# Fitting a minibinder to a basic surface on a DUF1905 protein

Lysines and arginines crowd this site on a DUF1905 domain-containing protein from Chitinophagaceae, with tyrosines and aliphatic residues between them. The chemical problem is how to divide a binder's surface among charged, neutral polar and hydrophobic side chains. The starting design is an acidic, three-helix minibinder of 63 residues.

Target: MVIKKNAIIDQSDGMHFIGIDTPTAEKFSKKGIKRCICILNGKSSLHVALQSRKEEGYIIYISKRVLKELNLKKGVTVQLELKEDKSTFQFEEAIEWTEVLETDPEAKIIFDQLTPGNKRSILYLITRIKSSDKRIERSLHIAEQLKRGIHSAAKLLKK

Starting binder: DEEIEELFRILMDDSSEPMDFSDMLEIFHGQFFDDDDGDDDDDEMDELVEIFEELYNKYNNRR

In silico complex, binder last:
């Protein structure tokens, strides 16, 4: 199922997002789908969470990076394509992390047993870094922390 | 930081259901950090992860 619509960039409390009409959002939520692939203007393919908000109904937050890349701001209309995110982690992956786990089977076993959300948190900690060398360093550090029984995102980065 | 705690409350209180911790991290980073500043050694978000986990746990323990 792929939903194609025009949508408008909105802003509240300094945060930018796209409001999703309830009939559209319910096509996903009734199937238990909480994370989607979002394609804006046929160009940016994004892993996003479909967030349920008290006053805005359903929304998708749009990052500063995406706003800059697509030259978007509040009030701009975009072409939105939305579909279920069927990827393994429902998040951006890092080759550096994959390669570290290939060489550390003990860490891979532990990682594979974590909750989907905890896996995404780890991927976030790695993918937020631009430098491949620093991604490797962090990946090695996180793998060691997993083997020591440390699994929470906040504690993974410590010594 | 009290400003960071207020932004956290705004994000969490407006949600009609409990937000996943990983979603909260991704969203907050995307809304308030600019990838173009060019410093991959920026530890501010790493420090904020610790603060956010503490706040997130306290928030959910009240429910």
């Amino acid at each position: 199922m792929v939903i194609k619509k025009n949508a408008i960039i909105d802003q509240s409390d300094g945060m930018h997002f796209i409001g999703i009409d309830t009939p559209t959002a319910e096509k996903f939520s009734k199937k238990g789908i909480k994370r989607c692939i979002c394609i804006l203007n046929g160009k940016s393919s994004l892993h996003v969470a479909l967030q349920s908000r008290k006053e805005e109904g359903y929304i998708i937050y749009i990052s500063k990076r995406v706003l800059k890349e697509l030259n978007l701001k509040k009030g701009v209309t975009v072409q939105l394509e939305l579909k279920e995110d069927k990827s393994t982690f429902q998040f951006e992956e890092a080759i550096e992390w994959t390669e570290v786990l290939e060489t550390d089977p003990e860490a891979k076993i532990i990682f594979d047993q974590l909750t989907p959300g905890n896996k995404r948190s780890i991927l976030y900690l790695i993918t937020r870094i631009k430098s491949s060398d620093k991604r490797i360093e962090r990946s090695l550090h996180i793998a060691e922390q997993l083997k020591r029984g440390i699994h929470s995102a906040a504690k993974l980065l410590k010594k | 930081d009290e400003e960071i705690e207020e932004l956290f409350r705004i994000l969490m209180d407006d949600s009609s259901e409990p937000m996943d911790f990983s979603d909260m991290l991704e969203i907050f980073h995307g809304q308030f950090f600019d990838d173009d500043d060019g410093d991959d050694d920026d530890d501010e978000m790493d420090e904020l992860v610790e603060i956010f986990e503490e706040l997130y746990n306290k928030y959910n323990n009240r429910r």

Every structure and verdict here comes from computation, with no experimental measurement behind it. Each variant is compared with the baseline, the best design so far. Swaps are always in the binder and come in groups, so explanations are inferences.

## Helices 1 and 2

What do Leu11Ala and Phe32Met do?

Prediction: The pair is damaging. In helix 1, Leu11 rests against target Tyr61, which alanine hardly reaches. In helix 2, Phe32 covers target Met15, while methionine only grazes target Lys64. Thinner hydrophobic packing may be the cost.

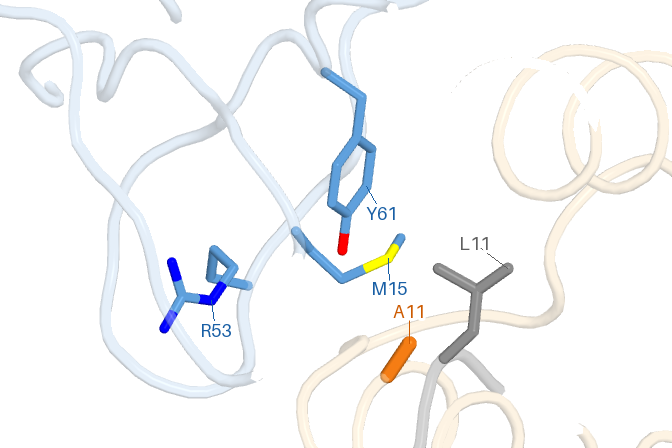
Leu11Ala near target Met15, Arg53 and Tyr61, with the old side chain gray, the new one orange and target residues blue. Here and below, any dashes link polar atoms that lie close in one sampled model; the text follows the consensus of the predictions, so the two can differ.

How do Asp23Leu, Asp41Glu and Met45Glu fare?

Prediction: The calculation disfavors them. Asp23, in helix 2, forms a salt bridge with target Arg35 and a hydrogen bond with target Gln51; leucine can make neither. In helix 3, Glu41 and Glu45 gain bridges to target Lys134 and Arg128, apparently without compensating.

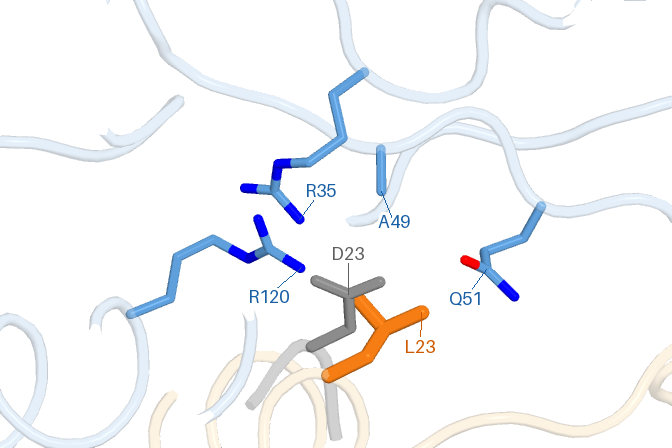
Asp23Leu with target Arg35, Ala49, Gln51 and Arg120.

## Helices 1 and 3

What follows from Leu7Glu, Asp41Glu and Glu53Lys?

Prediction: This variant is damaging. The binder adopts a different pose: Glu7 takes over Glu53's contacts with target Ser152 and Ala154, while Lys53 pairs with target Asp13 and Glu41 with target Lys34. Redistributing charge may encourage this less favorable arrangement.

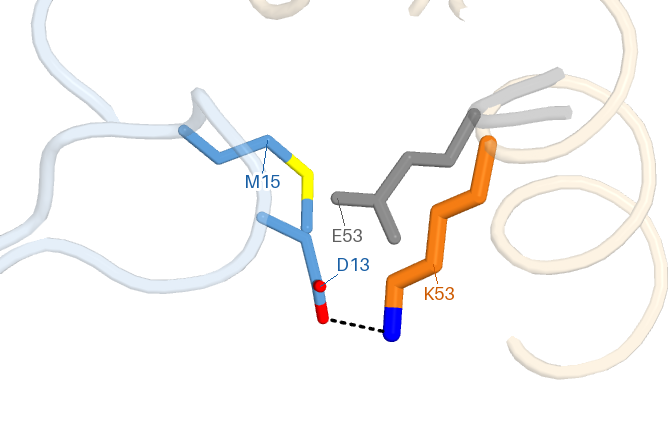
Glu53Lys near target Asp13 and Met15, with the old binder overlaid on the new pose.

What about Leu7Ile, Phe33Leu and Glu50Asp?

Prediction: They are tolerated, leaving the baseline in place. Leu7 and loop residue Phe33 have little target contact to lose, and the shorter Asp50 still bridges to target Lys158.

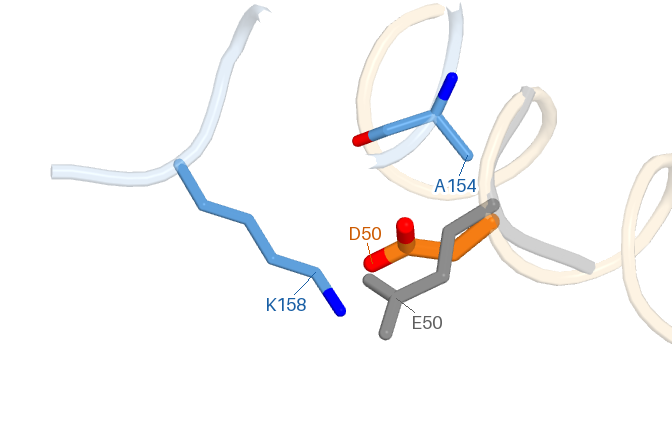
Glu50Asp beside target Ala154 and Lys158.

## Helix 2 and its flanking loops

What happens with Ser15Glu, Gly30Tyr and Asp40Gln?

Prediction: They are severely damaging. No reliable pose emerges. In the baseline, Ser15 is peripheral, Asp40 hydrogen-bonds to the backbone of target Lys130 and Ser131, and Gly30 makes a backbone hydrogen bond with target Lys64. Tyrosine might obstruct that close approach, though its effect is not isolated.

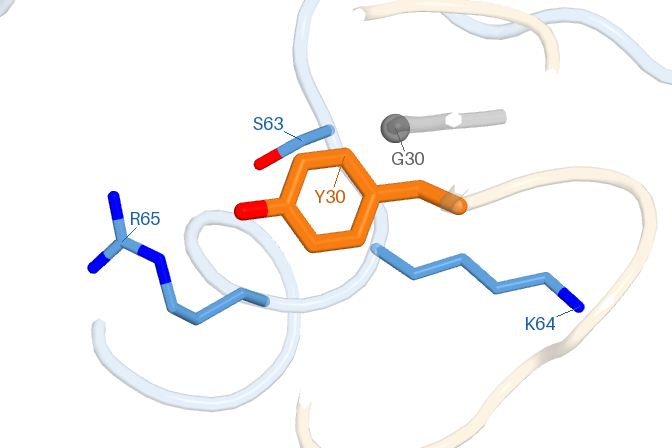
Gly30Tyr overlaid on the earlier pose, near target Ser63, Lys64 and Arg65.

How does the calculation treat Glu17Phe, Asp23Ser and Glu53Met?

Prediction: It strongly disfavors them. The binder cannot be placed with confidence. The swaps remove acids that meet target Ser52, Arg35 and Ser152, respectively. Losing Asp23's salt bridge again is a plausible contributor.

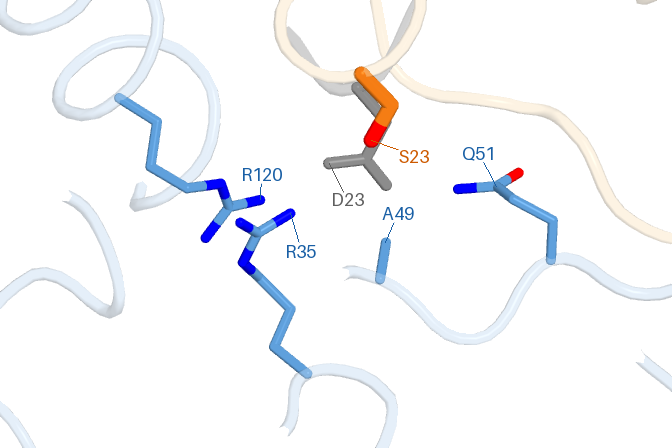
Asp23Ser with target Arg35, Ala49, Gln51 and Arg120.

What comes of Leu7Gln and His29Leu?

Prediction: The pair is advantageous and enters the baseline. Gln7 has no lasting target contact. Leu29 gives up histidine's hydrogen bond to target Tyr124 but still lies against the ring, suggesting that a nonpolar partner suffices. Binder Phe21 also gains contact with target Ala153.

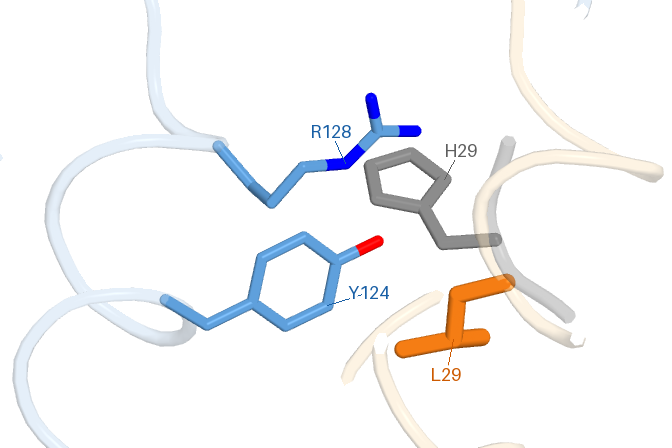
His29Leu beside target Tyr124 and Arg128.

What is the effect of Asp34Gln, Asp39Glu and Glu50Ile?

Prediction: They are tolerated, and the baseline stands. Loop position 34 still touches target Lys64, and position 39 stays marginal. Ile50 keeps contact with target Ala154 but loses the bridge to target Lys158, which therefore looks dispensable.

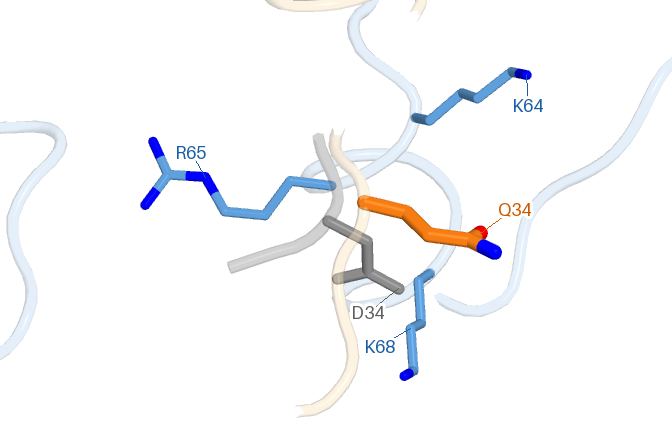
Asp34Gln near target Lys64, Arg65 and Lys68.

Where do Ser22Asp, Phe28Met and Met45Gln lead?

Prediction: The calculation favors them, and all join the baseline. Asp22 turns serine's hydrogen bond with target Arg120 into a salt bridge, while binder Asp20 loses its own bridge to that arginine. Gln45 adds a hydrogen bond to target Arg128. These polar matches may outweigh the packing on target Met15 that disappears with Phe28.

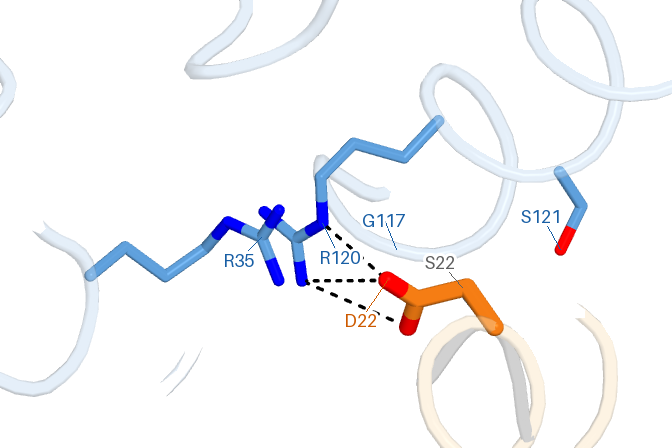
Ser22Asp among target Arg35, Gly117, Arg120 and Ser121.

## The acidic loop and neighboring helices

How do Ile10Lys, Asp34Pro and Asp36Ala compare?

Prediction: They are tolerated, with no change of baseline. Lys10 adds a salt bridge to target Asp13. The loop surrenders its bridges to target Lys68 and instead hydrogen-bonds through its backbone to target Arg128 and Lys130, perhaps an even trade.

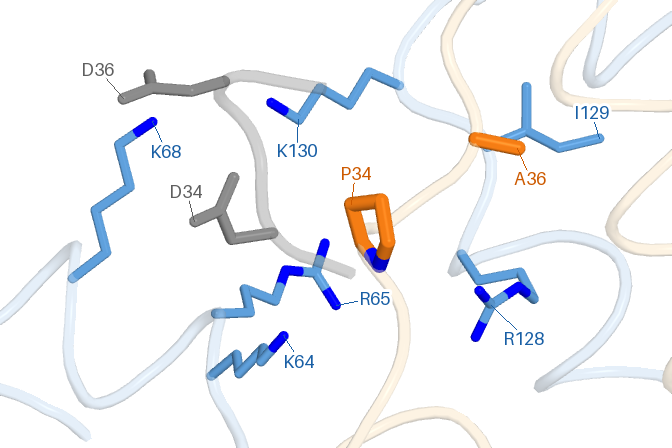
Asp34Pro and Asp36Ala near target Lys64, Lys68, Arg128 and Lys130.

What do Ile10Asn, Asp36Arg and Val49Phe bring?

Prediction: The combination is damaging. Arg36 abandons the bridge to target Lys68 and, despite new hydrogen bonds, sits near target Arg65, where repulsion is likely. Asn10 loosens contact with target Asp13, and the bulkier Phe49 trades target Leu157 for Ala154.

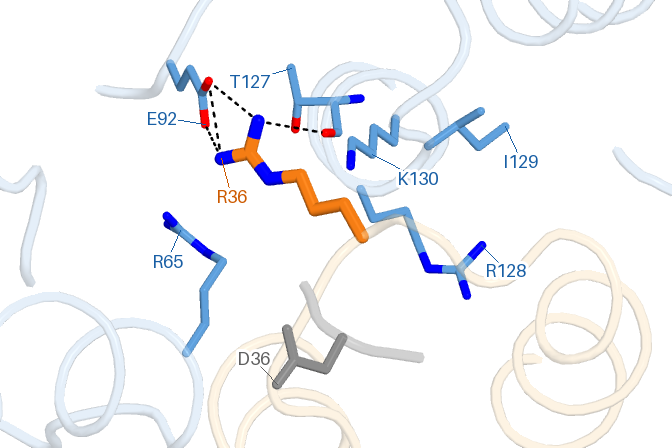
Asp36Arg near target Arg65, Thr127, Arg128 and Lys130, with the old binder overlaid on the new pose.

What results from Asp14Glu, Glu26Gln and Asp42Ile?

Prediction: These swaps are advantageous and are carried forward. Glu14 keeps the backbone hydrogen bond to target Lys54 and lies along target Arg53, although acidic target Glu56 is close. Gln26 retains contact with target Phe91 and Tyr124, while Ile42 settles against target Ile129, which aspartate only brushes. Uncharged side chains plausibly suit these hydrophobic neighbors better.

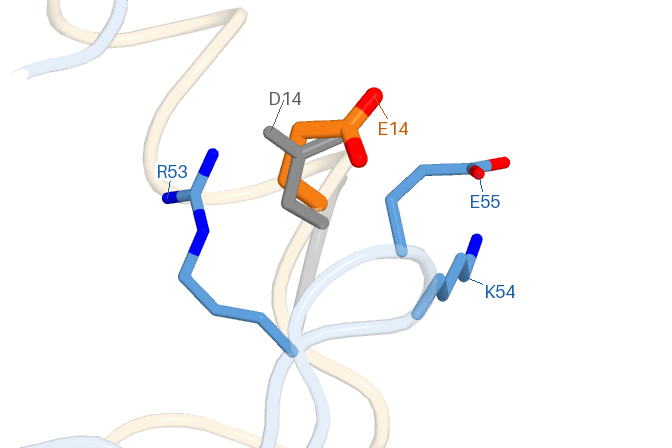
Asp14Glu beside target Arg53, Lys54 and Glu55.

How are Asp35Glu, Ile42Trp and Gln45Glu judged?

Prediction: They are disfavored by the calculation. Glu35 shifts its salt bridge from target Lys130 to Arg128, which Glu45 also engages. Trp42 leaves target Ile129 for Arg138, and binder Val49 loses target Leu125. The new charge pairs seem not to repay the lost aliphatic packing.

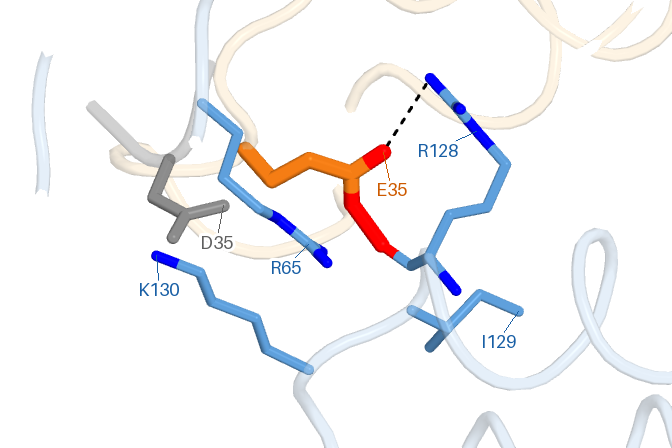
Asp35Glu among target Arg65, Arg128, Ile129 and Lys130.

## Helix 1, the loops and helix 2

What do Gln7Arg, Leu11Thr and Asp20Asn change?

Prediction: The set is tolerated, and the baseline remains. Thr11 withdraws from target Met15 and Tyr61, and Asn20 loses the bridge to target Lys34. Arg7 may compensate by touching target Met15 and hydrogen-bonding to the backbone of target Asp13.

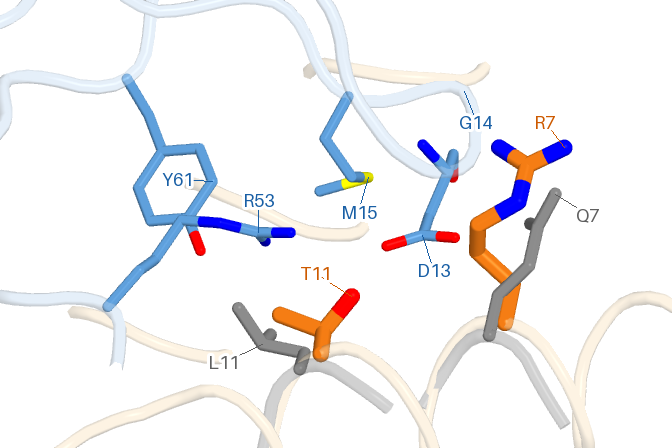
Gln7Arg and Leu11Thr near target Asp13, Met15 and Tyr61.

What about Asp34Pro and Asp36Ala by themselves?

Prediction: The pair is tolerated but not adopted. Salt bridges to target Lys64 and Lys68 vanish; Pro34 merely touches that Lys64, and Ala36 makes no lasting contact. Such exposed charge pairs probably contribute little.

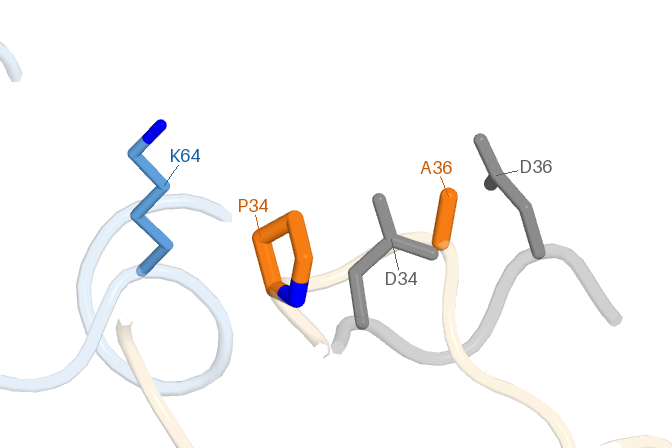
Asp34Pro and Asp36Ala near target Lys64, with the old binder overlaid on the new pose.

How do Leu11Asn, Phe21Thr and Asp23Glu turn out?

Prediction: They are damaging. Asn11 loses its packing on target Met15 and Tyr61, and Thr21 loses target Ala153. Glu23 still bridges to target Arg35 but no longer engages target Lys34 or Gln51, suggesting that length matters here as well as charge.

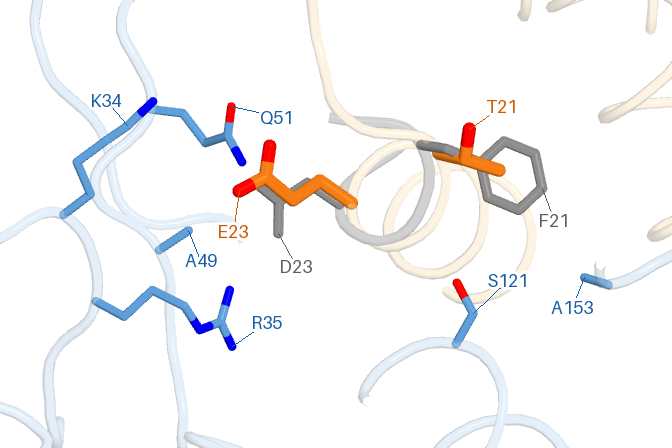
Asp23Glu and Phe21Thr with target Lys34, Arg35, Gln51, Ser121 and Ala153.

## The whole interface

The best design combines Leu7Gln, Asp14Glu, Ser22Asp, Glu26Gln, Phe28Met, His29Leu, Asp42Ile and Met45Gln. The calculation strongly favors it over the start and models its interface with confidence.

Best binder: DEEIEEQFRILMDESSEPMDFDDMLQIMLGQFFDDDDGDDDIDEQDELVEIFEELYNKYNNRR

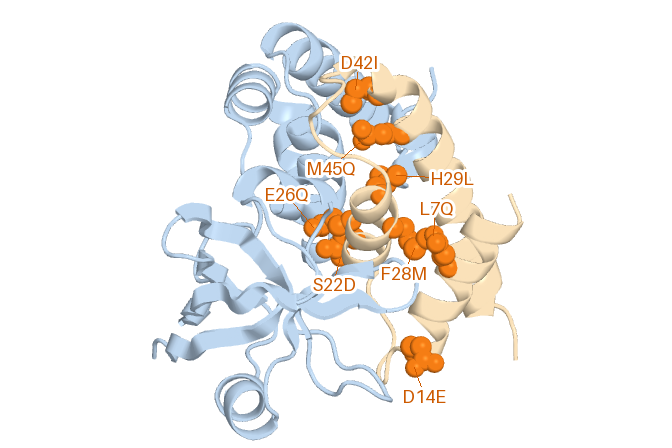
The final complex, with the target pale blue, the binder pale orange and side chains that differ from the start as orange spheres.

Although no single swap is isolated, the predictions favor short acids at binder positions 22 and 23, facing target Arg120, Arg35 and Lys34. Every variant that replaces Asp23 fares worse, even with glutamate.

Around those acids, they favor uncharged packing: binder Phe21 on target Ala153, Leu25, Gln26 and Leu29 on target Tyr124, Ile42 on target Ile129, and Val49 on target Leu125 and Leu157. Binder Leu11 suits target Met15 and Tyr61, though threonine passes alongside Arg7 and Asn20. Glutamine at 45 is preferred opposite target Arg128, and binder Gly30 and Glu53 are best retained. Salt bridges from binder positions 34, 36 and 50 appear optional.

The predictions caution against bulky aromatics at binder positions 30, 42 and 49, arginine at 36 and glutamate at 45. Even on this basic surface, they favor well-placed acids and close hydrophobic contact over simply adding salt bridges.